Client: The target is a cupin domain-containing protein from Pseudomonadota: MDSEGMTVAVAKKDQARYVEGRRAFFKYRDLGVTDATHRRIRAQITEAETGMSKPTGWHVHKCEAQFVYMLNGWVDLEFADRKVRLSAGDSILIPGGTPHNETGTSDTFELLEISLPADMGTEPCAPPAGH

The starting antibody Fv, numbered sequentially along its heavy (H:) and light (L:) chains, is: VH: DVQLQESGPSLVKPSQTLSLTCSVTGDSHTNGIWSWIRKFPGNRLEYMGYVLDSGTTSYNPSLKSRISITRDTSKNQYYLDLNSVTTEDTATYYCANSQQSYWGQGTLVTVSA VL: DIVLTQSPATLSVTPGNSVSLSCRASQSVGQHVHWYQQKSHESPRLLIKYVWLRHSGIPSRFRGRGRGTRFRLSINSVETEDFGMYFCQQSKENPETFGGGTKLEIK

Predicted starting complex, target first:
């Protein structure tokens, strides 16, 4: 383990730092983890006051793994073999290279997203057979 | 753990189609990126492309007109077809999975008249 | 295509000494660099994903660092089993590409 390159990071909600993200109408709250881990891990909060109106489209992430924990609201996901709704208290690990599609959200939601590494690539892909 | 094994001809004539099979055994929880990679004489590695469990493919642009990678999940097999081969396609062919965490043993394919 | 240039082409080392292998990308690949070892008559073996993440079972004497266009693989206290070819790979853009390799050999 190479913890010598890491520092303690504290992110207080009442001192929130928002950053740009993939969608302009969502808010992304930085938690200081990317800098503290020298980009080994990214952790951020995604907050929405207006949910998505259309699916994101089928895609894969170029990463080791992505982890999502729902704080409130819900998100619907579709995989080649199943459909999943994540509500408050639910979580999911999505390994890199796994095709999936976010098909819906509540109007408001809040989630924690963690990725390994912090630079998480995203590439669109064709829908799986039968989708 | 996942185990991969390439099979197919070791000799192919120019202008023919090189067809290889990758047989997969072991834990099926591995993510669905199934790749083909080849190593030319002289230690040069070339990433050829992949197929996902969904059937989605991605190909090296230099091979796009000649390559097809397909899968049969019911048999746990993935296939490479490379059309119109020349002697420059002589290489050791590997199948690999999970961002190349698992590799087959490799199979030498010689293209010769 | 993104070209990965590995240096040196050959590195001679006495077991017990430490070495550092270089991989340079022709354009930024972020953290999407991976390292492989290949011994004679064997398939490549994944050592490190995403610059620094050691694959399961890889000894801690193997360490990676870098970002953007410059990357290194370090091997502390080289053991006789470590001799062979080492390749870096980028997975940022299609086509994914490999470096030309560094041969690590006994001095």
């Amino acid at each position: 383990m190479d913890s010598e390159g890491m520092t303690v990071a504290v992110a207080k909600k009442d001192q929130a730092r928002y950053v740009e993200g993939r969608r302009a109408f969502f808010k992304y709250r930085d938690l200081g983890v990317t800098d503290a881990t020298h980009r080994r891990i990214r952790a951020q909060i995604t907050e929405a006051e207006t949910g998505m109106s259309k699916p994101t489209g089928w895609h894969v992430h170029k990463c080791e793994a992505q982890f999502v924990y729902m704080l409130n609201g819900w998100v619907d996901l579709e995989f080649a073999d199943r459909k999943v709704r994540l509500s408050a208290g639910d979580s999911i690990l999505i390994p890199g290279g796994t095709p999936h599609n976010e098909t819906g959200t509540s109007d408001t939601f809040e989630l924690l997203e963690i990725s390994l590494p912090a630079d998480m690539g995203t590439e669109p892909c064709a829908p799986p057979a039968g989708h | 753990d996942v185990q991969l094994q390439e099979s197919g001809p070791s000799l192919v004539k120019p202008s023919q189609t090189l067809s290889l099979t990758c047989s997969v055994t072991g834990d099926s929880h591995t993510n669905g990126i199934w790749s083909w990679i080849r190593k030319f004489p002289g230690n040069r590695l070339e990433y050829m492309g992949y197929v996902l469990d969904s059937g989605t493919t991605s190909y090296n642009p230099s091979l796009k007109s000649r390559i097809s990678i397909t899968r049969d999940t019911s048999k746990n097999q993935y296939y490479l077809d490379l059309n119109s081969v020349t002697t420059e396609d002589t290489a050791t062919y590997y199948c690999a999975n999970s961002q190349q965490s698992y590799w087959g043993q490799g199979t030498l394919v010689t293209v010769s008249a | 295509d993104i070209v990965l240039t590995q240096s040196p082409a050959t590195l001679s080392v006495t077991p017990g000494n430490s070495v550092s292998l270089s991989c340079r990308a022709s354009q930024s690949v972020g953290q999407h660099v991976h390292w492989y070892q290949q011994k004679s008559h064997e398939s490549p073996r994944l050592l490190i994903k995403y610059v620094w993440l050691r694959h399961s079972g890889i000894p801690s004497r193997f360490r990676g660092r870098g970002r953007g266009t410059r990357f290194r693989l370090s091997i502390n206290s080289v053991e006789t089993e470590d001799f062979g070819m080492y390749f870096c790979q980028q997975s940022k853009e299609n086509p994914e590409t490999f470096g030309g390799g560094t041969k690590l050999e006994i001095k």

Consultant: Every structure and binding outcome here comes from computation, not measurement.

Client: H:L52 rests on target V60, and L:G30 grazes target D119. What do H:L52→I and L:G30→F do?

Consultant: The design is predicted to bind much more weakly. No reliable complex emerges, so contacts cannot explain why.

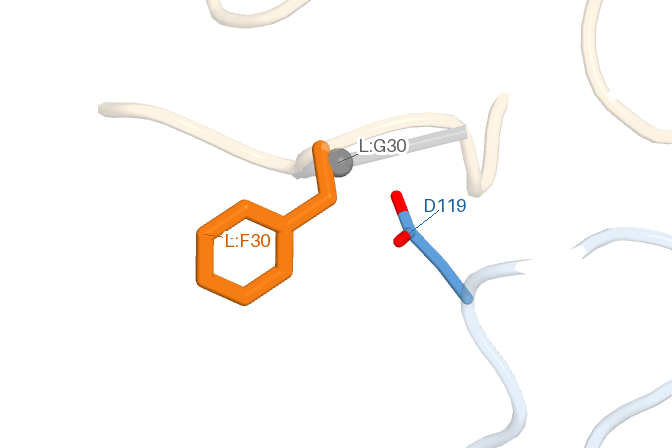
L:G30→F overlaid on the earlier pose near D119, with old residues gray, new ones orange and the target's blue. Dashes in these pictures mark polar contacts in a single prediction; the discussion ignores those that don't recur across predictions.

Client: What about H:N31→H with H:S54→R? The asparagine brushes target P95, G96 and T98; the serine meets P99 and P128.

Consultant: Predicted binding is far weaker, again without a dependable pose. Arginine might be too bulky beside the prolines, but neither swap is isolated.

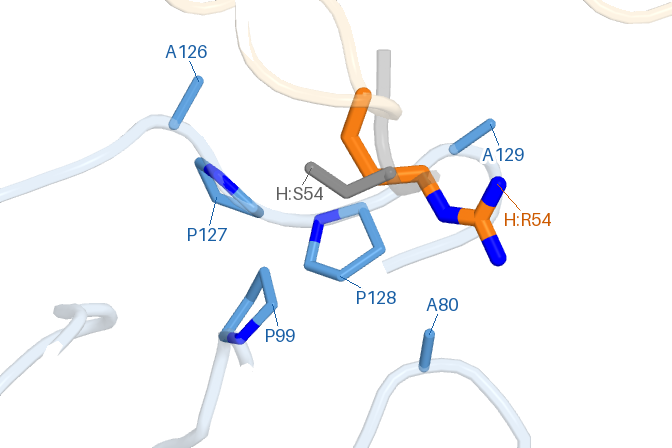
H:S54→R near target P99 and P128.

Client: And H:S54→V with L:Y50→Q? That CDR-L2 tyrosine lies across target K62, C63, E64 and P117, hydrogen-bonding to C63's backbone.

Consultant: Predicted binding holds level, and the parent sequence stays. Valine touches target A80 instead of the prolines. Glutamine bonds to E64 and K62's backbone, perhaps offsetting bonds lost at C63 and A126.

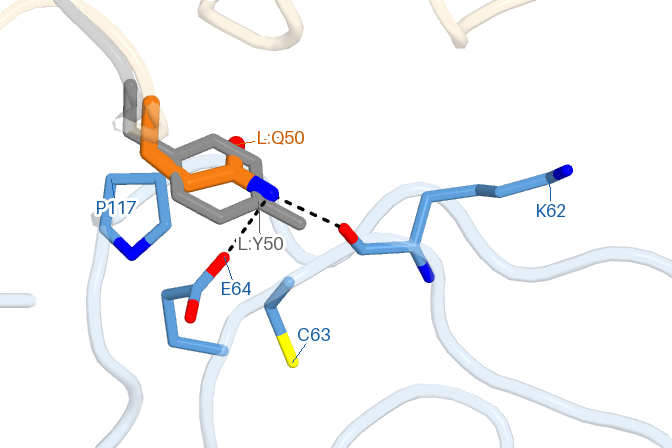
L:Y50→Q among target K62, C63, E64 and P117.

Client: Suppose L:Y50→M comes with L:Q31→E? This CDR-L1 glutamine bonds to the backbones of target R39 and D119 and touches P117.

Consultant: That design is expected to bind much more weakly, and its placement is uncertain. Glutamate may repel target D119, while methionine lacks tyrosine's hydrogen-bonding hydroxyl.

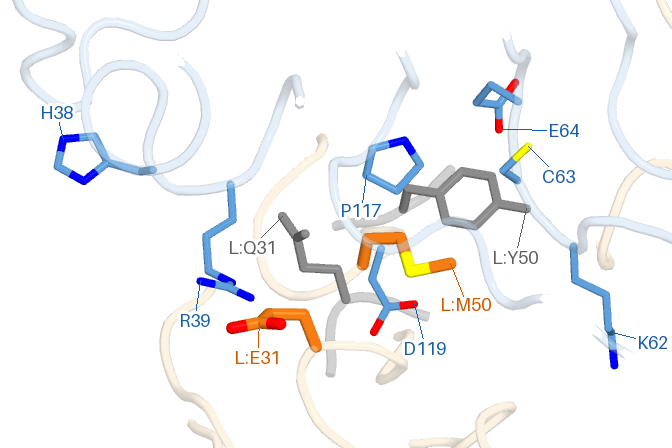
L:Q31→E and L:Y50→M near target R39, C63 and D119.

Client: In CDR-H2, H:T56 touches target C125 and bonds to A126's backbone. How does H:T56→S fare with H:S54→T, beside the prolines?

Consultant: It is predicted to bind more tightly, and both swaps enter the parent sequence. The proline contacts and A126 bond persist, while H:L52 takes over against C125. Small hydroxyl side chains seem to suit these target loops.

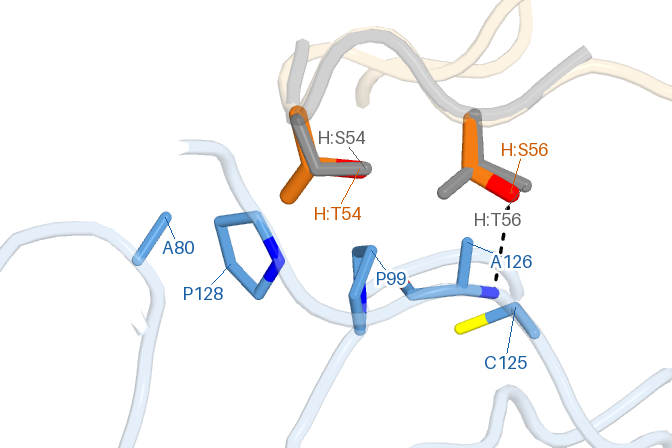
H:S54→T and H:T56→S beside target P99, C125, A126 and P128.

Client: L:W52 leans on target R40, and L:S91 bonds through its backbone to K62. What follows from L:W52→Q and L:S91→N?

Consultant: Tighter binding is predicted, so both carry forward. Both contacts survive, and glutamine adds a bond to target H38's backbone. Its flexible amide may suit that loop, though the swaps cannot be separated.

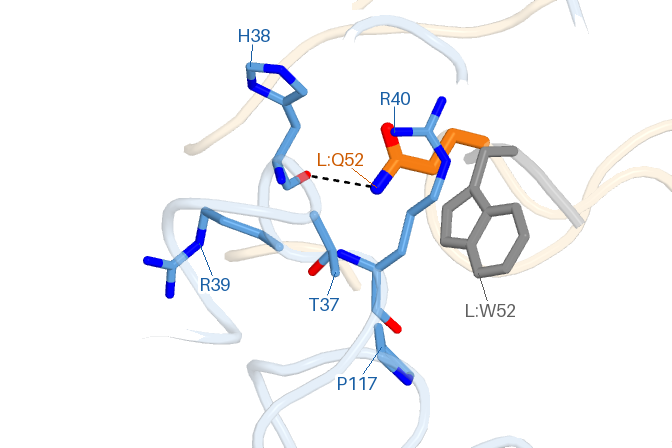
L:W52→Q beside target H38, R39 and R40.

Client: What of H:T30→R and L:H32→F? The threonine has no lasting contact; the histidine touches target D119 and bonds to the K62 and G121 backbones.

Consultant: Predicted affinity barely moves, and neither is kept. Arginine stays clear of the target. Phenylalanine lies against the histidine's three partners, apparently trading hydrogen bonds for packing.

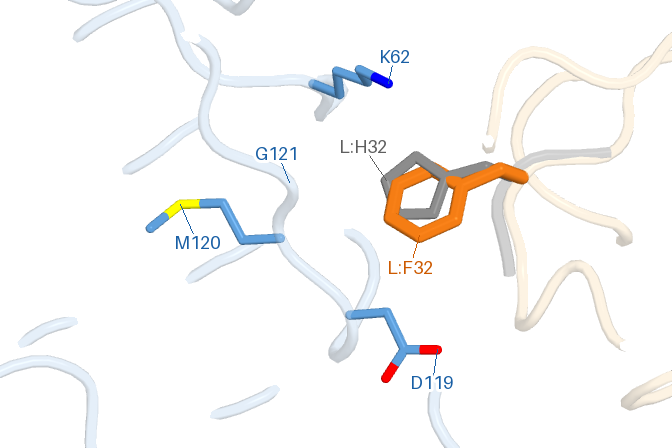
L:H32→F among target K62, D119 and G121.

Client: H:S58 just reaches target E123, and L:E96 has no steady partner. How about H:S58→K with L:E96→Y?

Consultant: Modelled binding is about the same, so the parent sequence stands. Lysine forms a salt bridge and tyrosine a hydrogen bond with E123, but L:H32 loses contacts with K62 and D119, possibly cancelling the gain.

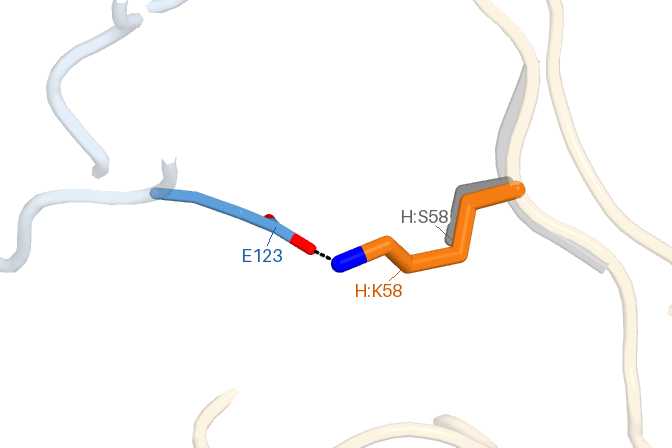
H:S58→K beside target E123.

Client: And L:H32→F paired with H:N31→G, where the asparagine skims target G96?

Consultant: The prediction is essentially unchanged, and neither swap stays. Glycine makes no steady contact, while phenylalanine again meets target K62, D119 and G121. Either ring seems acceptable there.

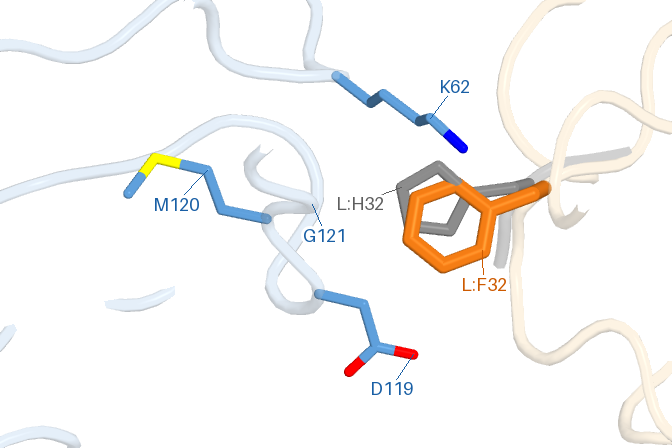
L:H32→F near target K62, D119, M120 and G121.

Client: H:Q99 in CDR-H3 only grazes target C63, G96 and G97. What if H:Q99→F joins H:T30→R, at that noncontacting position?

Consultant: This design is predicted to bind more tightly and becomes the parent sequence. Phenylalanine settles against target K62, G96 and G97, where the glycines plausibly leave backbone open to a flat ring. It is the likelier contributor, since arginine again makes no steady contact.

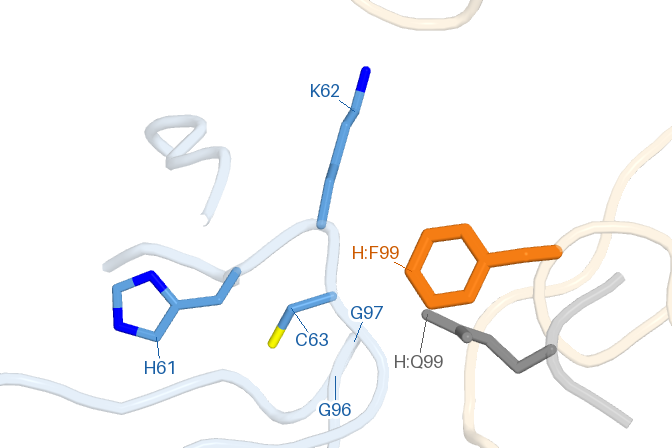
H:Q99→F beside target K62, G96 and G97.

Client: Then what about H:F99→Y on that patch, with H:S56→R? The serine touches target A126 and bonds to its backbone.

Consultant: Predicted binding falls sharply, leaving no trustworthy pose. Either the added hydroxyl or the long arginine could crowd its site.

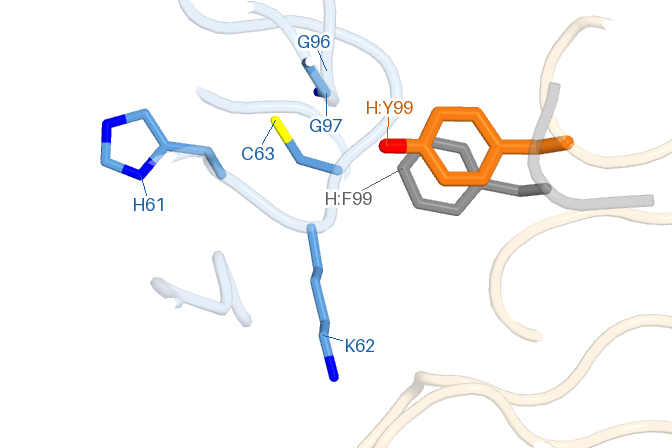
H:F99→Y near target K62, G96 and G97.

Client: H:L52 now sits against target C125, and L:G30 still brushes D119. What happens with H:L52→A and L:G30→E?

Consultant: The pair is predicted to bind far more weakly. Alanine scarcely reaches target P99, H:F99 loses K62 and G96, and glutamate presses against the similarly negative D119. Lost packing and repulsion probably outweigh a new salt bridge from L:R67 to D119.

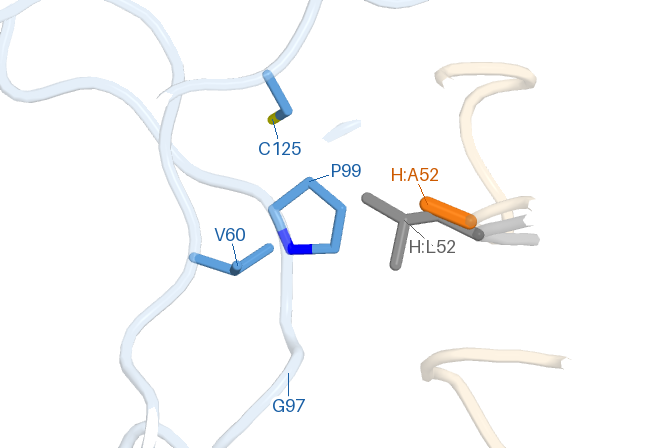
H:L52→A among target V60, P99 and C125.

Client: How about H:S56→G with the reversion L:N91→S? Those residues bond to target A126 and K62, respectively.

Consultant: Much weaker binding is expected. Serine keeps the backbone bond to K62, but glycine lets go of A126. Losing that anchor may matter, although the reversion could contribute too.

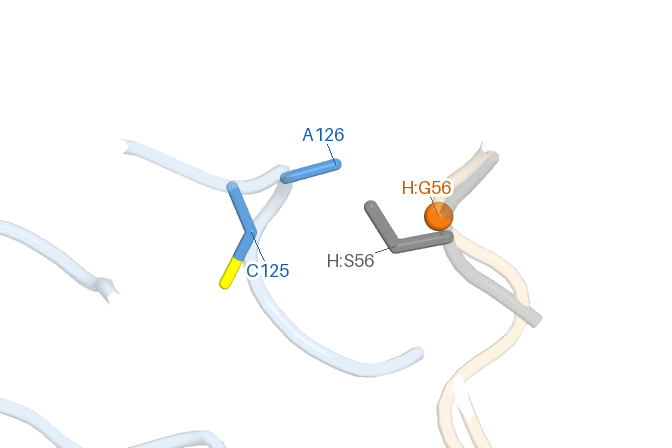
H:S56→G beside target C125 and A126.

Client: L:Q31 holds target R39 and D119, while L:Q52 engages H38 and R40. What do L:Q31→Y and L:Q52→Y give?

Consultant: A large drop in predicted affinity. L:Y31 touches R39 and bonds to H38's backbone but abandons D119; L:Y52 keeps only R40. The rings apparently cannot reproduce the amides' bonding.

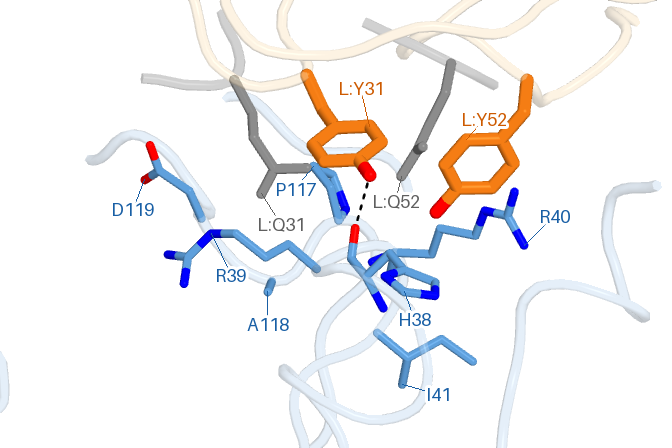
L:Q31→Y and L:Q52→Y near target H38, R39, R40 and D119.

Client: And L:Q31→S with L:H32→F? The histidine currently touches target K62 and bonds to D119's backbone.

Consultant: This one is predicted to bind more weakly. Phenylalanine meets target K62 and G121, while serine bonds to D119 but loses R39. Since phenylalanine seems tolerated in earlier designs, serine's short reach is the likelier cause.

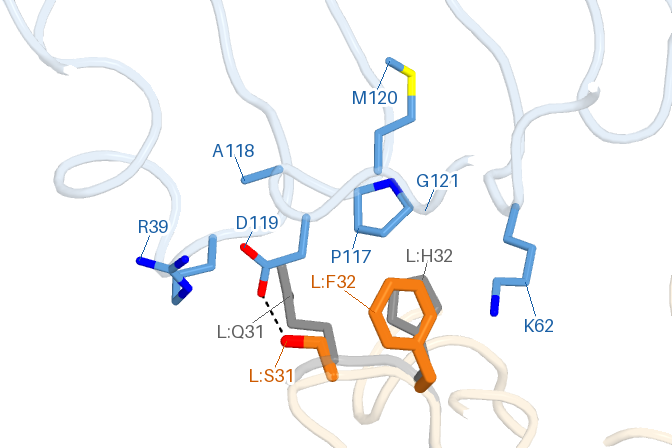
L:Q31→S and L:H32→F among target R39, K62, D119 and G121.

Client: What about L:Y50→N and L:Q52→D? The tyrosine spans target K62 to E64 and P117; the glutamine holds H38 and R40.

Consultant: Computed binding is far weaker. Asparagine retains only P117, and aspartate hardly reaches H38 or R40. Both look too short for the backbone bonds, even though aspartate's charge complements R40.

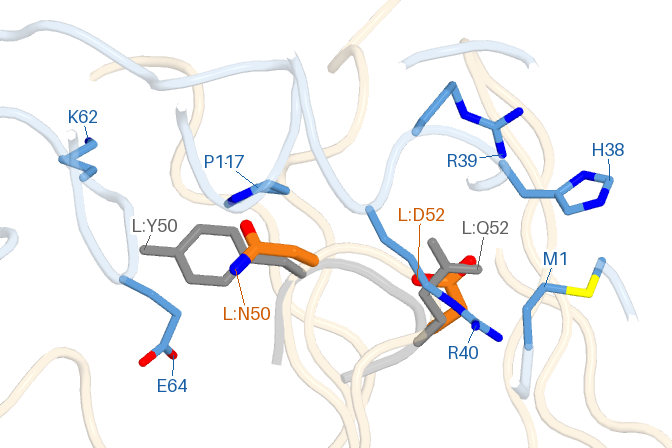
L:Y50→N and L:Q52→D near target H38, R40, E64 and P117.

Client: H:H29 has no stable target contact. How does H:H29→M do with L:Q31→S, at the glutamine bridging target R39 and D119?

Consultant: It is predicted to bind much more weakly. Serine only skims those residues, again suggesting that length matters. Methionine gains no contact, so any part it plays is unexplained.

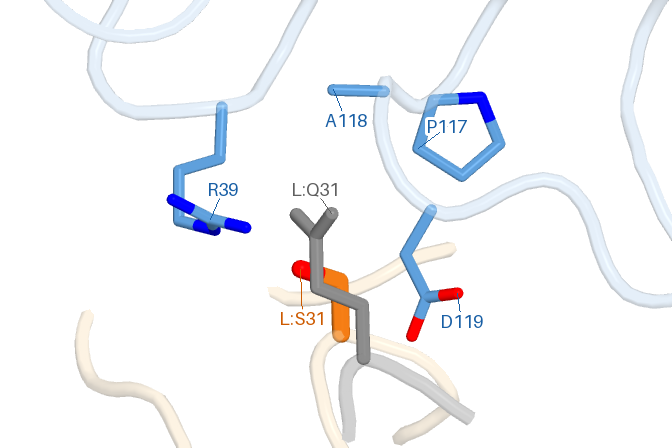
L:Q31→S beside target R39 and D119.

Client: Which design comes out best overall?

Consultant: The parent sequence carrying H:T30→R, H:S54→T, H:T56→S, H:Q99→F, L:W52→Q and L:S91→N, predicted to bind far more tightly than the start: VH: DVQLQESGPSLVKPSQTLSLTCSVTGDSHRNGIWSWIRKFPGNRLEYMGYVLDTGSTSYNPSLKSRISITRDTSKNQYYLDLNSVTTEDTATYYCANSFQSYWGQGTLVTVSA VL: DIVLTQSPATLSVTPGNSVSLSCRASQSVGQHVHWYQQKSHESPRLLIKYVQLRHSGIPSRFRGRGRGTRFRLSINSVETEDFGMYFCQQNKENPETFGGGTKLEIK

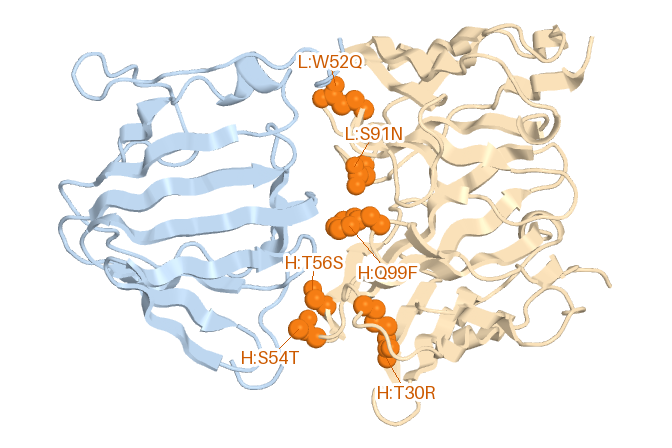
The final complex, with the target pale blue, the binder pale orange and changed side chains as orange spheres.

Client: So what does this target want from a binder?

Consultant: The predictions favor hydrogen bonds to its backbone, supported by packing. In the light chain, that means glutamine at L:31 for target R39 and D119, glutamine at L:52 for H38, and a ring at L:32 beside K62, which L:N91 also holds through its backbone. Tyrosine, or possibly glutamine, suits L:50 along K62 to E64.

In the heavy chain, they favor phenylalanine at H:99 over target G96 and G97, leucine at H:52 against C125, and small hydroxyl residues at H:54 and H:56 by P99, P128 and A126.

They disfavor acidic residues at L:30 or L:31 near target D119, shortened side chains at L:31 or H:52, asparagine at L:50 with aspartate at L:52, and arginine at H:54 or H:56. Glycine at H:56 and tyrosine at H:99 are also suspect. Because every design pairs swaps, each single-position preference remains an inference.